User: My target is a response regulator from Chloroflexota, possibly just one domain of it, and my binder is a nanobody.

Target: MTKILVAEDERDIRELIAFTLSSLGGFEIIKANNGEEAVEKAREEIPDLILLDVRMPKMTGYEACSQLKADPLTQNIPIVFLSAKGQEAEIQQGLELGAEEYILKPFDPGELVEKIRAILRRVQARRAEQVQV

Starting binder: EVQLVESGGGVVQPGGSLRLSCAASGFTISSYFTYWYRQAAGIERELIASITSSGALAYVDSVKGRFTISRDNSENTMYLQMNSLRAEDTGLYYCAAFPARYDGSSPQRTYWGQGTLVTVSS

Predicted starting complex, target first:
Amino acid sequence: MTKILVAEDERDIRELIAFTLSSLGGFEIIKANNGEEAVEKAREEIPDLILLDVRMPKMTGYEACSQLKADPLTQNIPIVFLSAKGQEAEIQQGLELGAEEYILKPFDPGELVEKIRAILRRVQARRAEQVQV
Amino acid sequence: EVQLVESGGGVVQPGGSLRLSCAASGFTISSYFTYWYRQAAGIERELIASITSSGALAYVDSVKGRFTISRDNSENTMYLQMNSLRAEDTGLYYCAAFPARYDGSSPQRTYWGQGTLVTVSS
Repeated sequence: MTKILVAEDERDIRELIAFTLSSLGGFEIIKANNGEEAVEKAREEIPDLILLDVRMPKMTGYEACSQLKADPLTQNIPIVFLSAKGQEAEIQQGLELGAEEYILKPFDPGELVEKIRAILRRVQARRAEQVQV
Repeated sequence: EVQLVESGGGVVQPGGSLRLSCAASGFTISSYFTYWYRQAAGIERELIASITSSGALAYVDSVKGRFTISRDNSENTMYLQMNSLRAEDTGLYYCAAFPARYDGSSPQRTYWGQGTLVTVSS
């Protein structure tokens, strides 16, 4: 079962995303309340993808992404930001650090499932091509 | 102003049925991801059923086959049909809505109703 880590500090949004991805997408969901917890749980669980809210108290999604990409244990896990309009600078910094993509909030939960599947397929295809010259 | 108003709660015997309504005003319900939560005394509320803007349905396992969420866009109302009710279904039932599309002016937050009480007892 594909394992997705969801880091979002607002409980209602976090629970909505987790419910949607598990119920509509069939994913196993790991929840994190902040960037520090996201880094810790990513190291413990080694998820197949991390959804990471950009702005969180204390440790932002950008800071968490930086730590995850610097650690050989987690550096290859695709990271996808959840962003609101007006956060373009933080998103650009995260993408430059190797984050895979961003998803603009608000979003239709059904579209979120399909977007995640498309991203995972893209990542898998890229990894298969890395064996070729 | 955005408002959600639940109705249809009451007292029912085990095995009975209730239909909850969630009337929306100030927005078009089909433009939102809408859902039902329930809250038993002393426990955090749990999401139990949802309907996306495109009409996709989702349920927690504990209510699958017993509860049906639906939406009537002409009445701007969401429903929860509850069948085969059990004592553990007792609680305060809330409807909630979250914007499905960014419109540039609305805050990205969940809107809540006030709740309607469901009591399942003999």

How does the binder sit?

Model: Its Phe33, Tyr35, Leu47, Ala58 and Phe98 cover a hydrophobic patch around the target's helical Ile13, Leu16, Phe19 and Leu24. CDR3 follows the target loop bearing Pro106 and Asp108, while framework Arg45 forms a salt bridge with target Asp12. Numbering is sequential along each chain, not an antibody scheme. All structures and binding effects here are computed, not measured.

User: Does mutating binder threonine 34 to methionine and glutamine 108 to serine push affinity up or down?

Model: Down, by prediction. Thr34 has no steady target contact, and Gln108 rests against target Pro106. The variant cannot be placed reliably, so contacts don't explain the drop. The starting design remains the baseline, the best so far, on which each round builds.

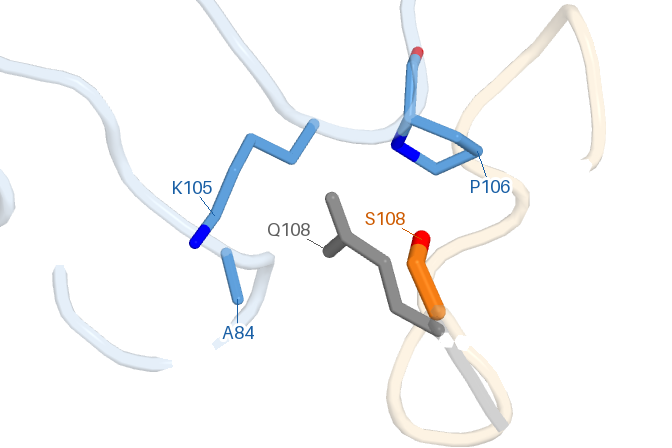
Glutamine 108 to serine, overlaid on the baseline pose, with the old side chain gray, the new orange, and target Ala84, Lys105 and Pro106 blue. Throughout, dashed lines are the polar contacts of just the one model drawn; a bond that most other predictions lack is treated as absent in the text.

User: Evaluate leucine 57 to methionine with arginine 101 to lysine.

Model: It probably matches the baseline, which stays. Either residue at 57 only grazes target Leu24. Lys101 gives up arginine's salt bridge to target Glu111, and binder Gln108 leaves target Pro106, suggesting neither contact is essential.

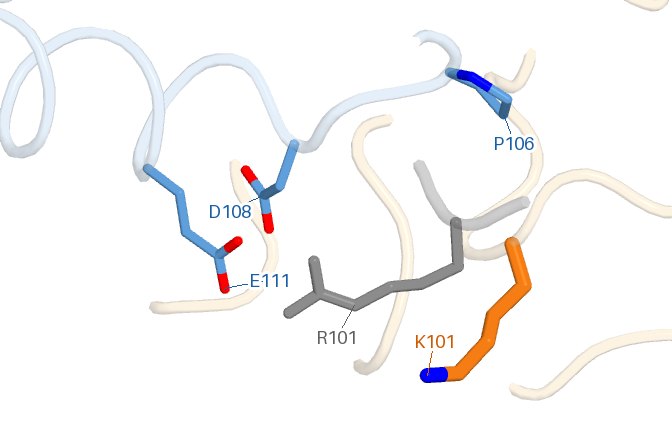
Arginine 101 to lysine, with target Pro106, Asp108 and Glu111.

User: What's your estimate: do leucine 57 to alanine and glutamine 108 to tyrosine strengthen, weaken or preserve binding?

Model: They weaken it, by this estimate. Leu57 originally brushes target Leu24 and Gln108 meets target Pro106, but the variant's pose is uncertain. Tyrosine might crowd that loop, though neither mutation is isolated.

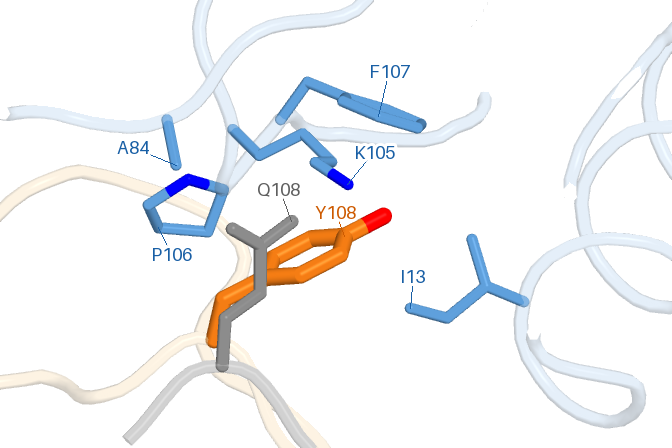
Glutamine 108 to tyrosine, with target Ile13, Lys105, Pro106 and Phe107.

User: Would a variant with serine 50 to tyrosine, serine 54 to glycine and arginine 101 to lysine bind less well?

Model: Yes, less well in the model, and without a dependable pose. In the baseline, Ser50 lies against target Phe19 and Ser54 skims target Asp108. Lys101 is tolerated in round two, so suspicion falls on the bulky ring at 50 or the flexible glycine at 54.

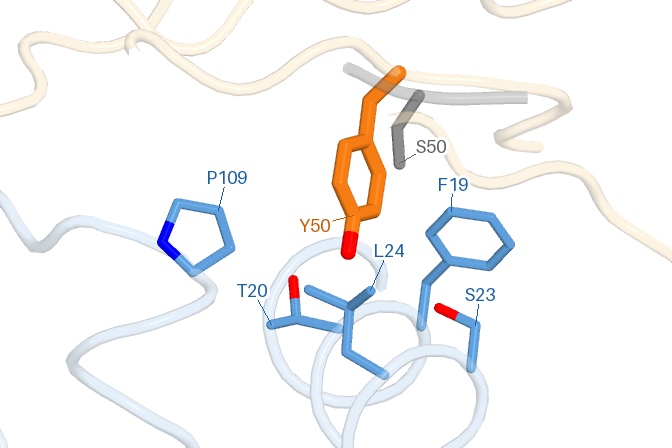
Serine 50 to tyrosine, with target Phe19, Thr20, Ser23 and Leu24.

User: Does the binder hold more tightly with tyrosine 59 to phenylalanine and arginine 101 to glutamine?

Model: No, predicted binding is essentially unchanged, so neither is kept. Phe59 retains a light touch on target Phe19 but not Ser23. The bridge to target Glu111 goes, as does binder Ala100's backbone hydrogen bond to target Asp108. The hydroxyl at 59 and charge at 101 both look dispensable.

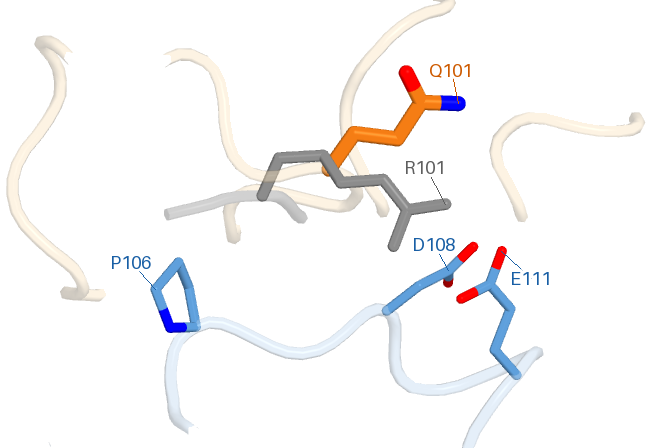
Arginine 101 to glutamine, with target Pro106, Asp108 and Glu111.

User: Which way do alanine 58 to isoleucine and proline 99 to alanine move affinity?

Model: Down, as computed. Ala58 nestles against target Phe19 and Leu24, and Pro99 against target Pro106. With no trustworthy pose for the variant, crowding at 58 and a less rigid CDR3 are only possibilities.

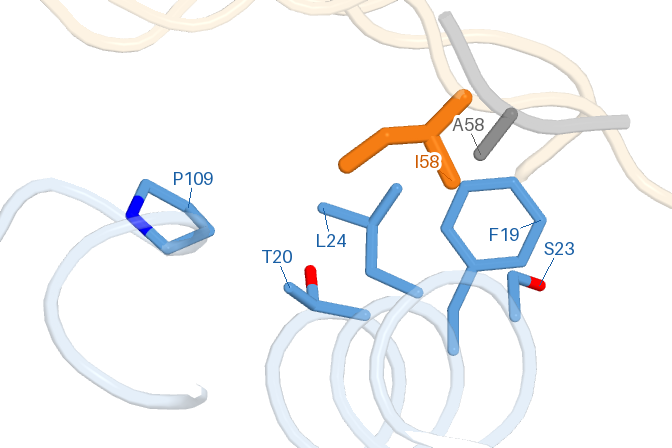
Alanine 58 to isoleucine, with target Phe19, Ser23 and Leu24.

User: Compare tyrosine 59 to alanine plus arginine 101 to lysine with the baseline.

Model: It probably underperforms, and its placement is unclear. Since Lys101 and Phe59 are each tolerated in earlier rounds, losing the ring at 59 is the likelier cause. Tyr59 hardly reaches target Phe19 and Ser23, so it may instead support the binder's own shape.

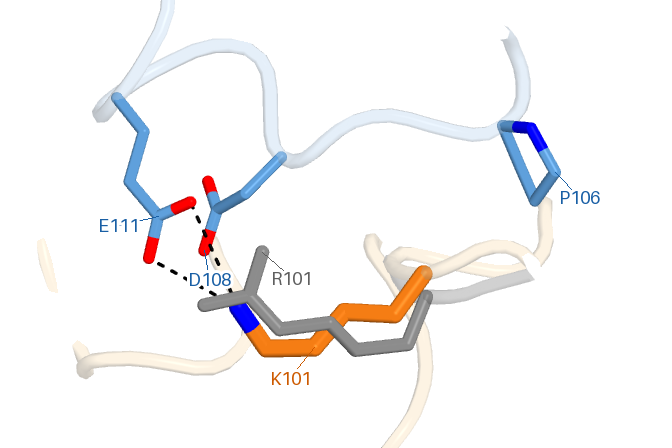
Arginine 101 to lysine, beside target Pro106, Asp108 and Glu111.

User: Would phenylalanine 98 to tyrosine with tyrosine 102 to proline strengthen, weaken or preserve binding?

Model: Strengthen it, by this estimate, and both enter the baseline. Tyr98 keeps the packing on target Ile13 and Leu16 and adds Pro106, spanning helix and loop. Pro102 retains target Pro106 but loses Lys85, and binder Val60 comes off target Phe19. Broader aromatic packing or a stiffer CDR3 could explain the gain.

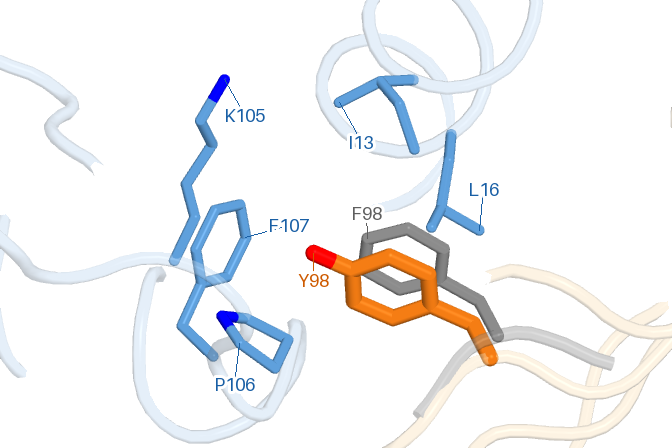
Phenylalanine 98 to tyrosine, with target Ile13, Leu16 and Pro106.

User: Would it bind less well with arginine 101 to serine and serine 105 to glycine?

Model: No, it is expected to bind about as well, and the baseline stands. Ser101 trades the bridge to target Glu111 for a glancing contact with target Pro106, again suggesting that charge adds little. Binder position 105 has no steady contact either way.

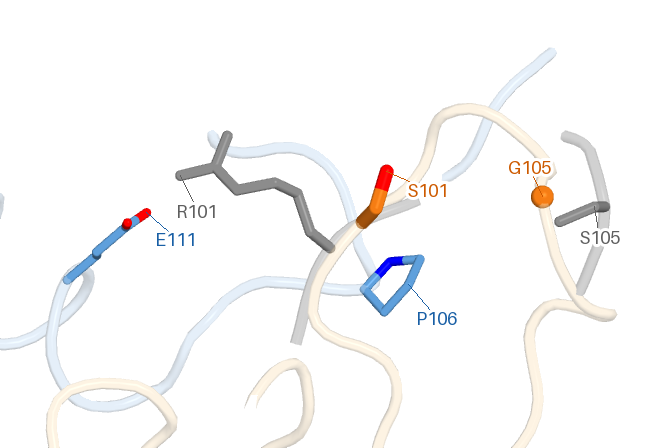
Arginine 101 to serine and serine 105 to glycine, with target Pro106 and Glu111.

User: Is binding tighter with serine 50 to alanine and tyrosine 98 to proline?

Model: No, predicted binding is weaker. Pro98 loses tyrosine's hold on target Ile13, Leu16 and Pro106, the pose shifts, and binder Ala100 loses its hydrogen bond and packing with target Asp108. Binder Ala50 and Val60 settle onto target Phe19, apparently too little to replace the ring.

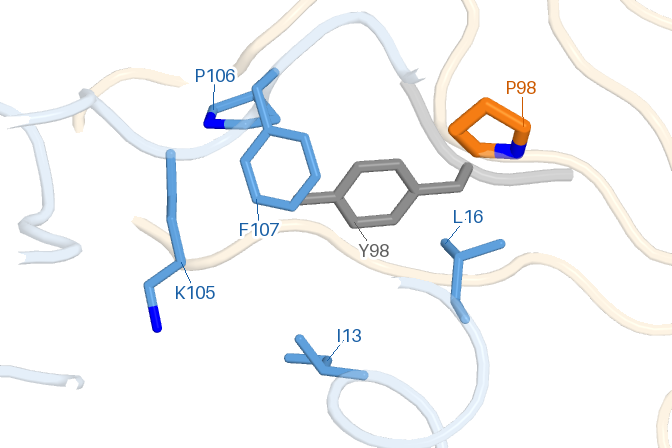
Tyrosine 98 to proline, with target Ile13, Leu16 and Pro106.

User: Do serine 50 to phenylalanine, alanine 100 to tyrosine and proline 102 to methionine send affinity up or down?

Model: Down, in the model. Phe50 reaches target Phe19, Thr20 and Leu24, Tyr100 lies on target Phe107 and Asp108, and Met102 keeps target Pro106. However, the backbone bond at 100 disappears, and binder Ala58 and Pro99 lose target Leu24 and Pro106 respectively. The larger side chains may displace their neighbours.

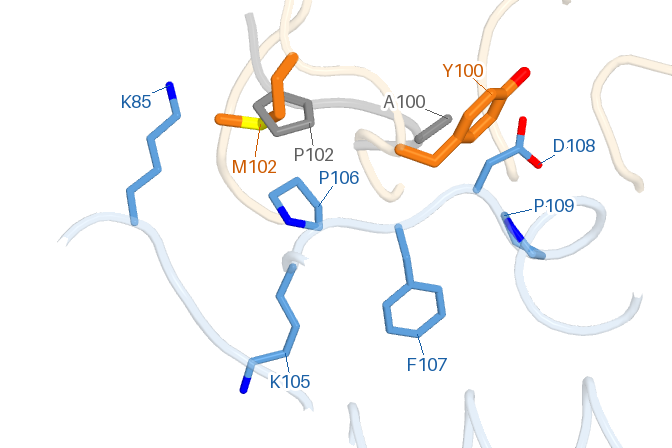
Alanine 100 to tyrosine and proline 102 to methionine, with target Pro106, Phe107 and Asp108.

User: Evaluate serine 53 to threonine, alanine 56 to glutamate and glutamine 108 to serine.

Model: This variant probably outperforms the baseline, and replaces it. Thr53 keeps serine's hydrogen bond to target Asp108, Glu56 newly brushes target Leu24, and binder position 108 has no steady contact before or after. These small differences don't explain the gain.

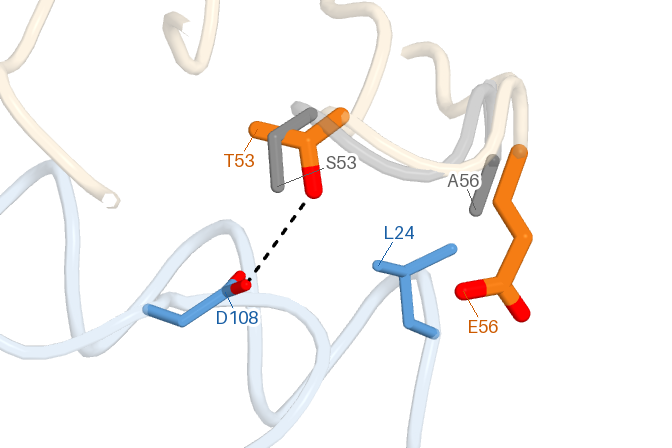
Serine 53 to threonine and alanine 56 to glutamate, with target Leu24 and Asp108.

User: What's your best estimate for serine 31 to threonine with alanine 100 to serine?

Model: Binding is preserved, by this estimate, and neither is adopted. Position 31 stays off the interface. Ser100 still sits against target Asp108 and makes the backbone hydrogen bond, which the current baseline lacks, while binder Arg101 loses target Glu111. A second small residue seems to fit at 100.

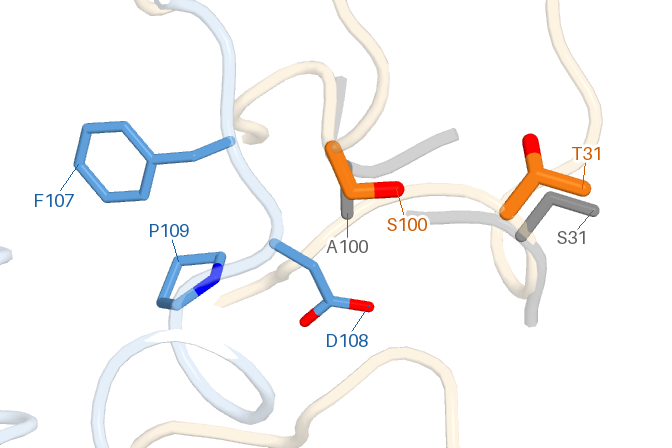
Alanine 100 to serine and serine 31 to threonine, with target Phe107, Asp108 and Pro109.

User: Would threonine 53 to lysine with alanine 58 to methionine bind less well?

Model: Yes, less well, as modelled. Lys53 replaces the hydrogen bond to target Asp108 with a salt bridge, Met58 adds target Ser23 to Phe19 and Leu24, and binder Arg101 loses its bridge to target Glu111. Despite the new contacts, long flexible side chains may fit poorly where short ones already reach.

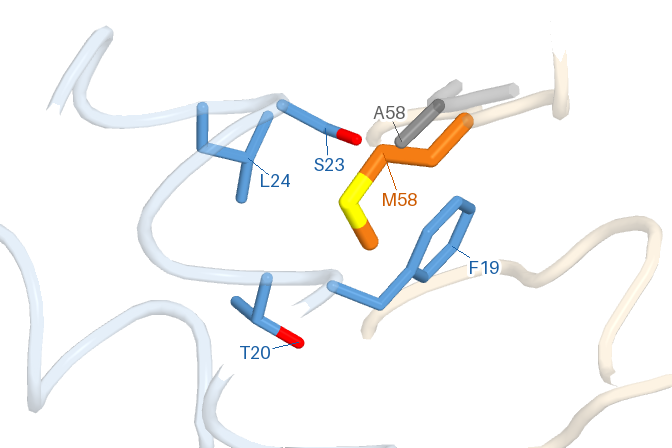
Alanine 58 to methionine, with target Phe19, Ser23 and Leu24.

User: Do phenylalanine 33 to methionine and tyrosine 59 to glutamate tighten binding?

Model: No, predicted binding is far weaker. Met33 still meets target Leu16 and Pro109, Glu59 grazes target Phe19 but no longer Ser23, and binder Ser108 gains target Lys105. That hardly explains so large a drop, though both mutations remove aromatic rings, and a charge may be unwelcome beside the hydrophobic patch.

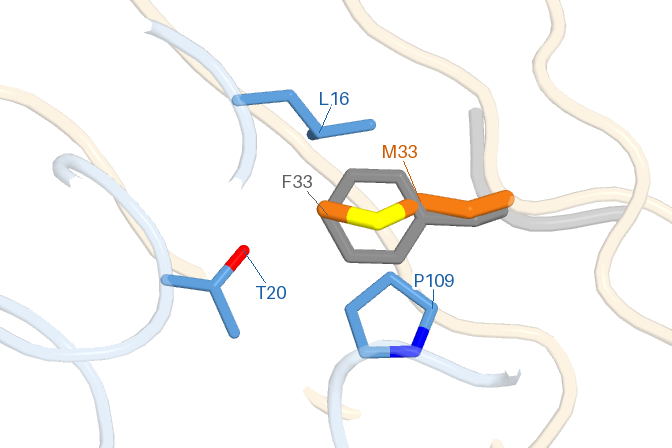
Phenylalanine 33 to methionine, with target Leu16, Thr20 and Pro109.

User: Does affinity go up or down with serine 50 to valine, alanine 58 to phenylalanine and alanine 100 to aspartate?

Model: Sharply down, by prediction, with no reliable pose. The small originals at 50 and 58 face target Phe19, and Ala100 rests on target Asp108. Crowding at the helix and repulsion between aspartates are both plausible.

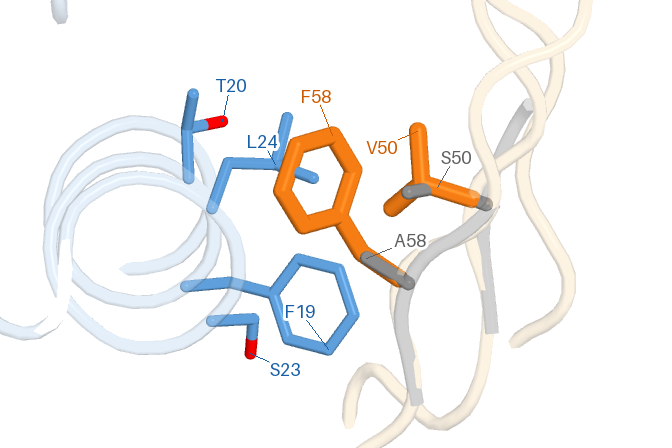
Alanine 58 to phenylalanine and serine 50 to valine, overlaid on the baseline pose, with target Phe19, Thr20, Ser23 and Leu24.

User: Assess arginine 101 to serine with glycine 104 to serine.

Model: It probably outperforms the baseline, so both carry forward. Ser101 exchanges salt bridges with target Asp108 and Glu111 for light contacts along target Pro106, Phe107 and Asp108. Binder Tyr98 gains target Phe107 and binder Ser108 gains target Lys105, suggesting CDR3 settles better. Position 104 makes no steady contact either way, yet may matter: Ser101 brings no gain in round nine, with a different partner mutation and baseline.

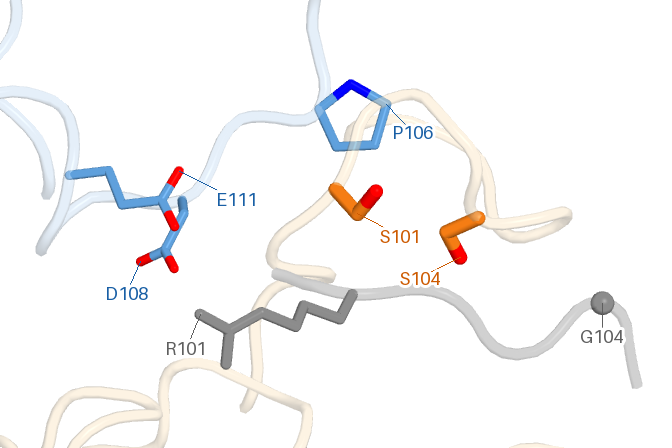
Arginine 101 to serine and glycine 104 to serine, with target Pro106, Asp108 and Glu111.

User: Do tyrosine 35 to asparagine, threonine 52 to asparagine and serine 108 to arginine strengthen, weaken or preserve binding?

Model: They weaken it greatly, by this estimate. Packing fades at all three sites: 35 on target Leu16, 52 on target Gly110, and 108 on target Lys105 and Pro106. Binder Tyr37 also loses its hydrogen bond to target Asp12, and binder Tyr98 leaves target Phe107. Asparagine probably covers leucine poorly, and arginine may be repelled by the lysine, but their effects cannot be separated.

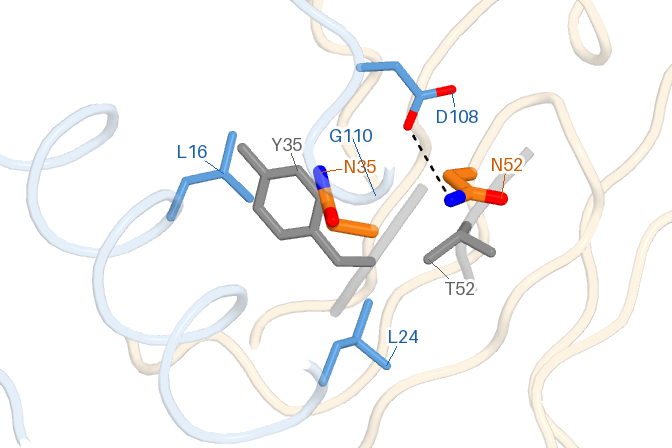
Threonine 52 to asparagine and tyrosine 35 to asparagine, with target Leu16, Asp108 and Gly110.

User: Which design comes out best?

Model: The one from round seventeen, predicted to bind far better than the start, with moderate confidence in its interface. It carries Thr53, Glu56, Tyr98, Ser101, Pro102, Ser104 and Ser108.

Its sequence: EVQLVESGGGVVQPGGSLRLSCAASGFTISSYFTYWYRQAAGIERELIASITTSGELAYVDSVKGRFTISRDNSENTMYLQMNSLRAEDTGLYYCAAYPASPDSSSPSRTYWGQGTLVTVSS

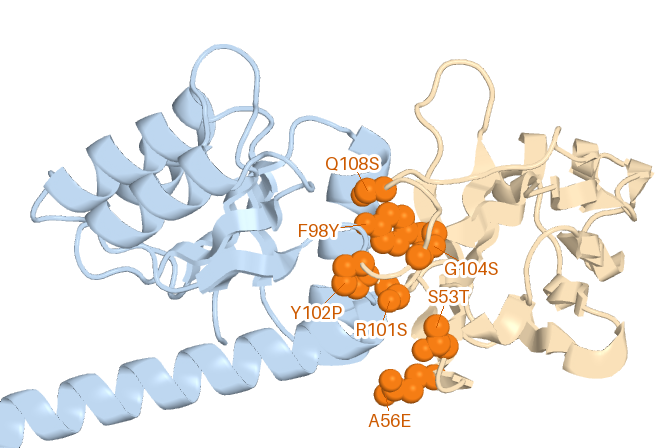
The final complex, with the target pale blue, the binder pale orange and side chains that differ from the start as orange spheres.

User: What does this target want from a binder?

Model: The predictions favor aromatic cover for target Leu16 from binder Phe33, Tyr35 and Tyr98, with Tyr98 also reaching target Pro106, Phe107 and Pro109. Binder Leu47, Ala58 and Val60 give target Phe19 a nonpolar surface, with a small serine at 50 and a ring at 59 nearby.

Along the target loop, they favor compact binder residues: prolines at 99 and 102, serines at 101 and 108, alanine or serine at 100, and a short hydroxyl side chain at 53 to bond with target Asp108. Binder Thr52 rests on target Gly110. Framework Tyr37, Glu44 and Arg45 supply polar partners for target Arg11 and Asp12, though no round tests them.

Since every mutation comes with others, preferences at single positions are inferences. The predictions argue against extra bulk at binder positions 50 and 58, a large or acidic residue at 100, and removing the rings at 33, 35, 59 or 98. Close packing appears to count for more than salt bridges to target Asp108 or Glu111.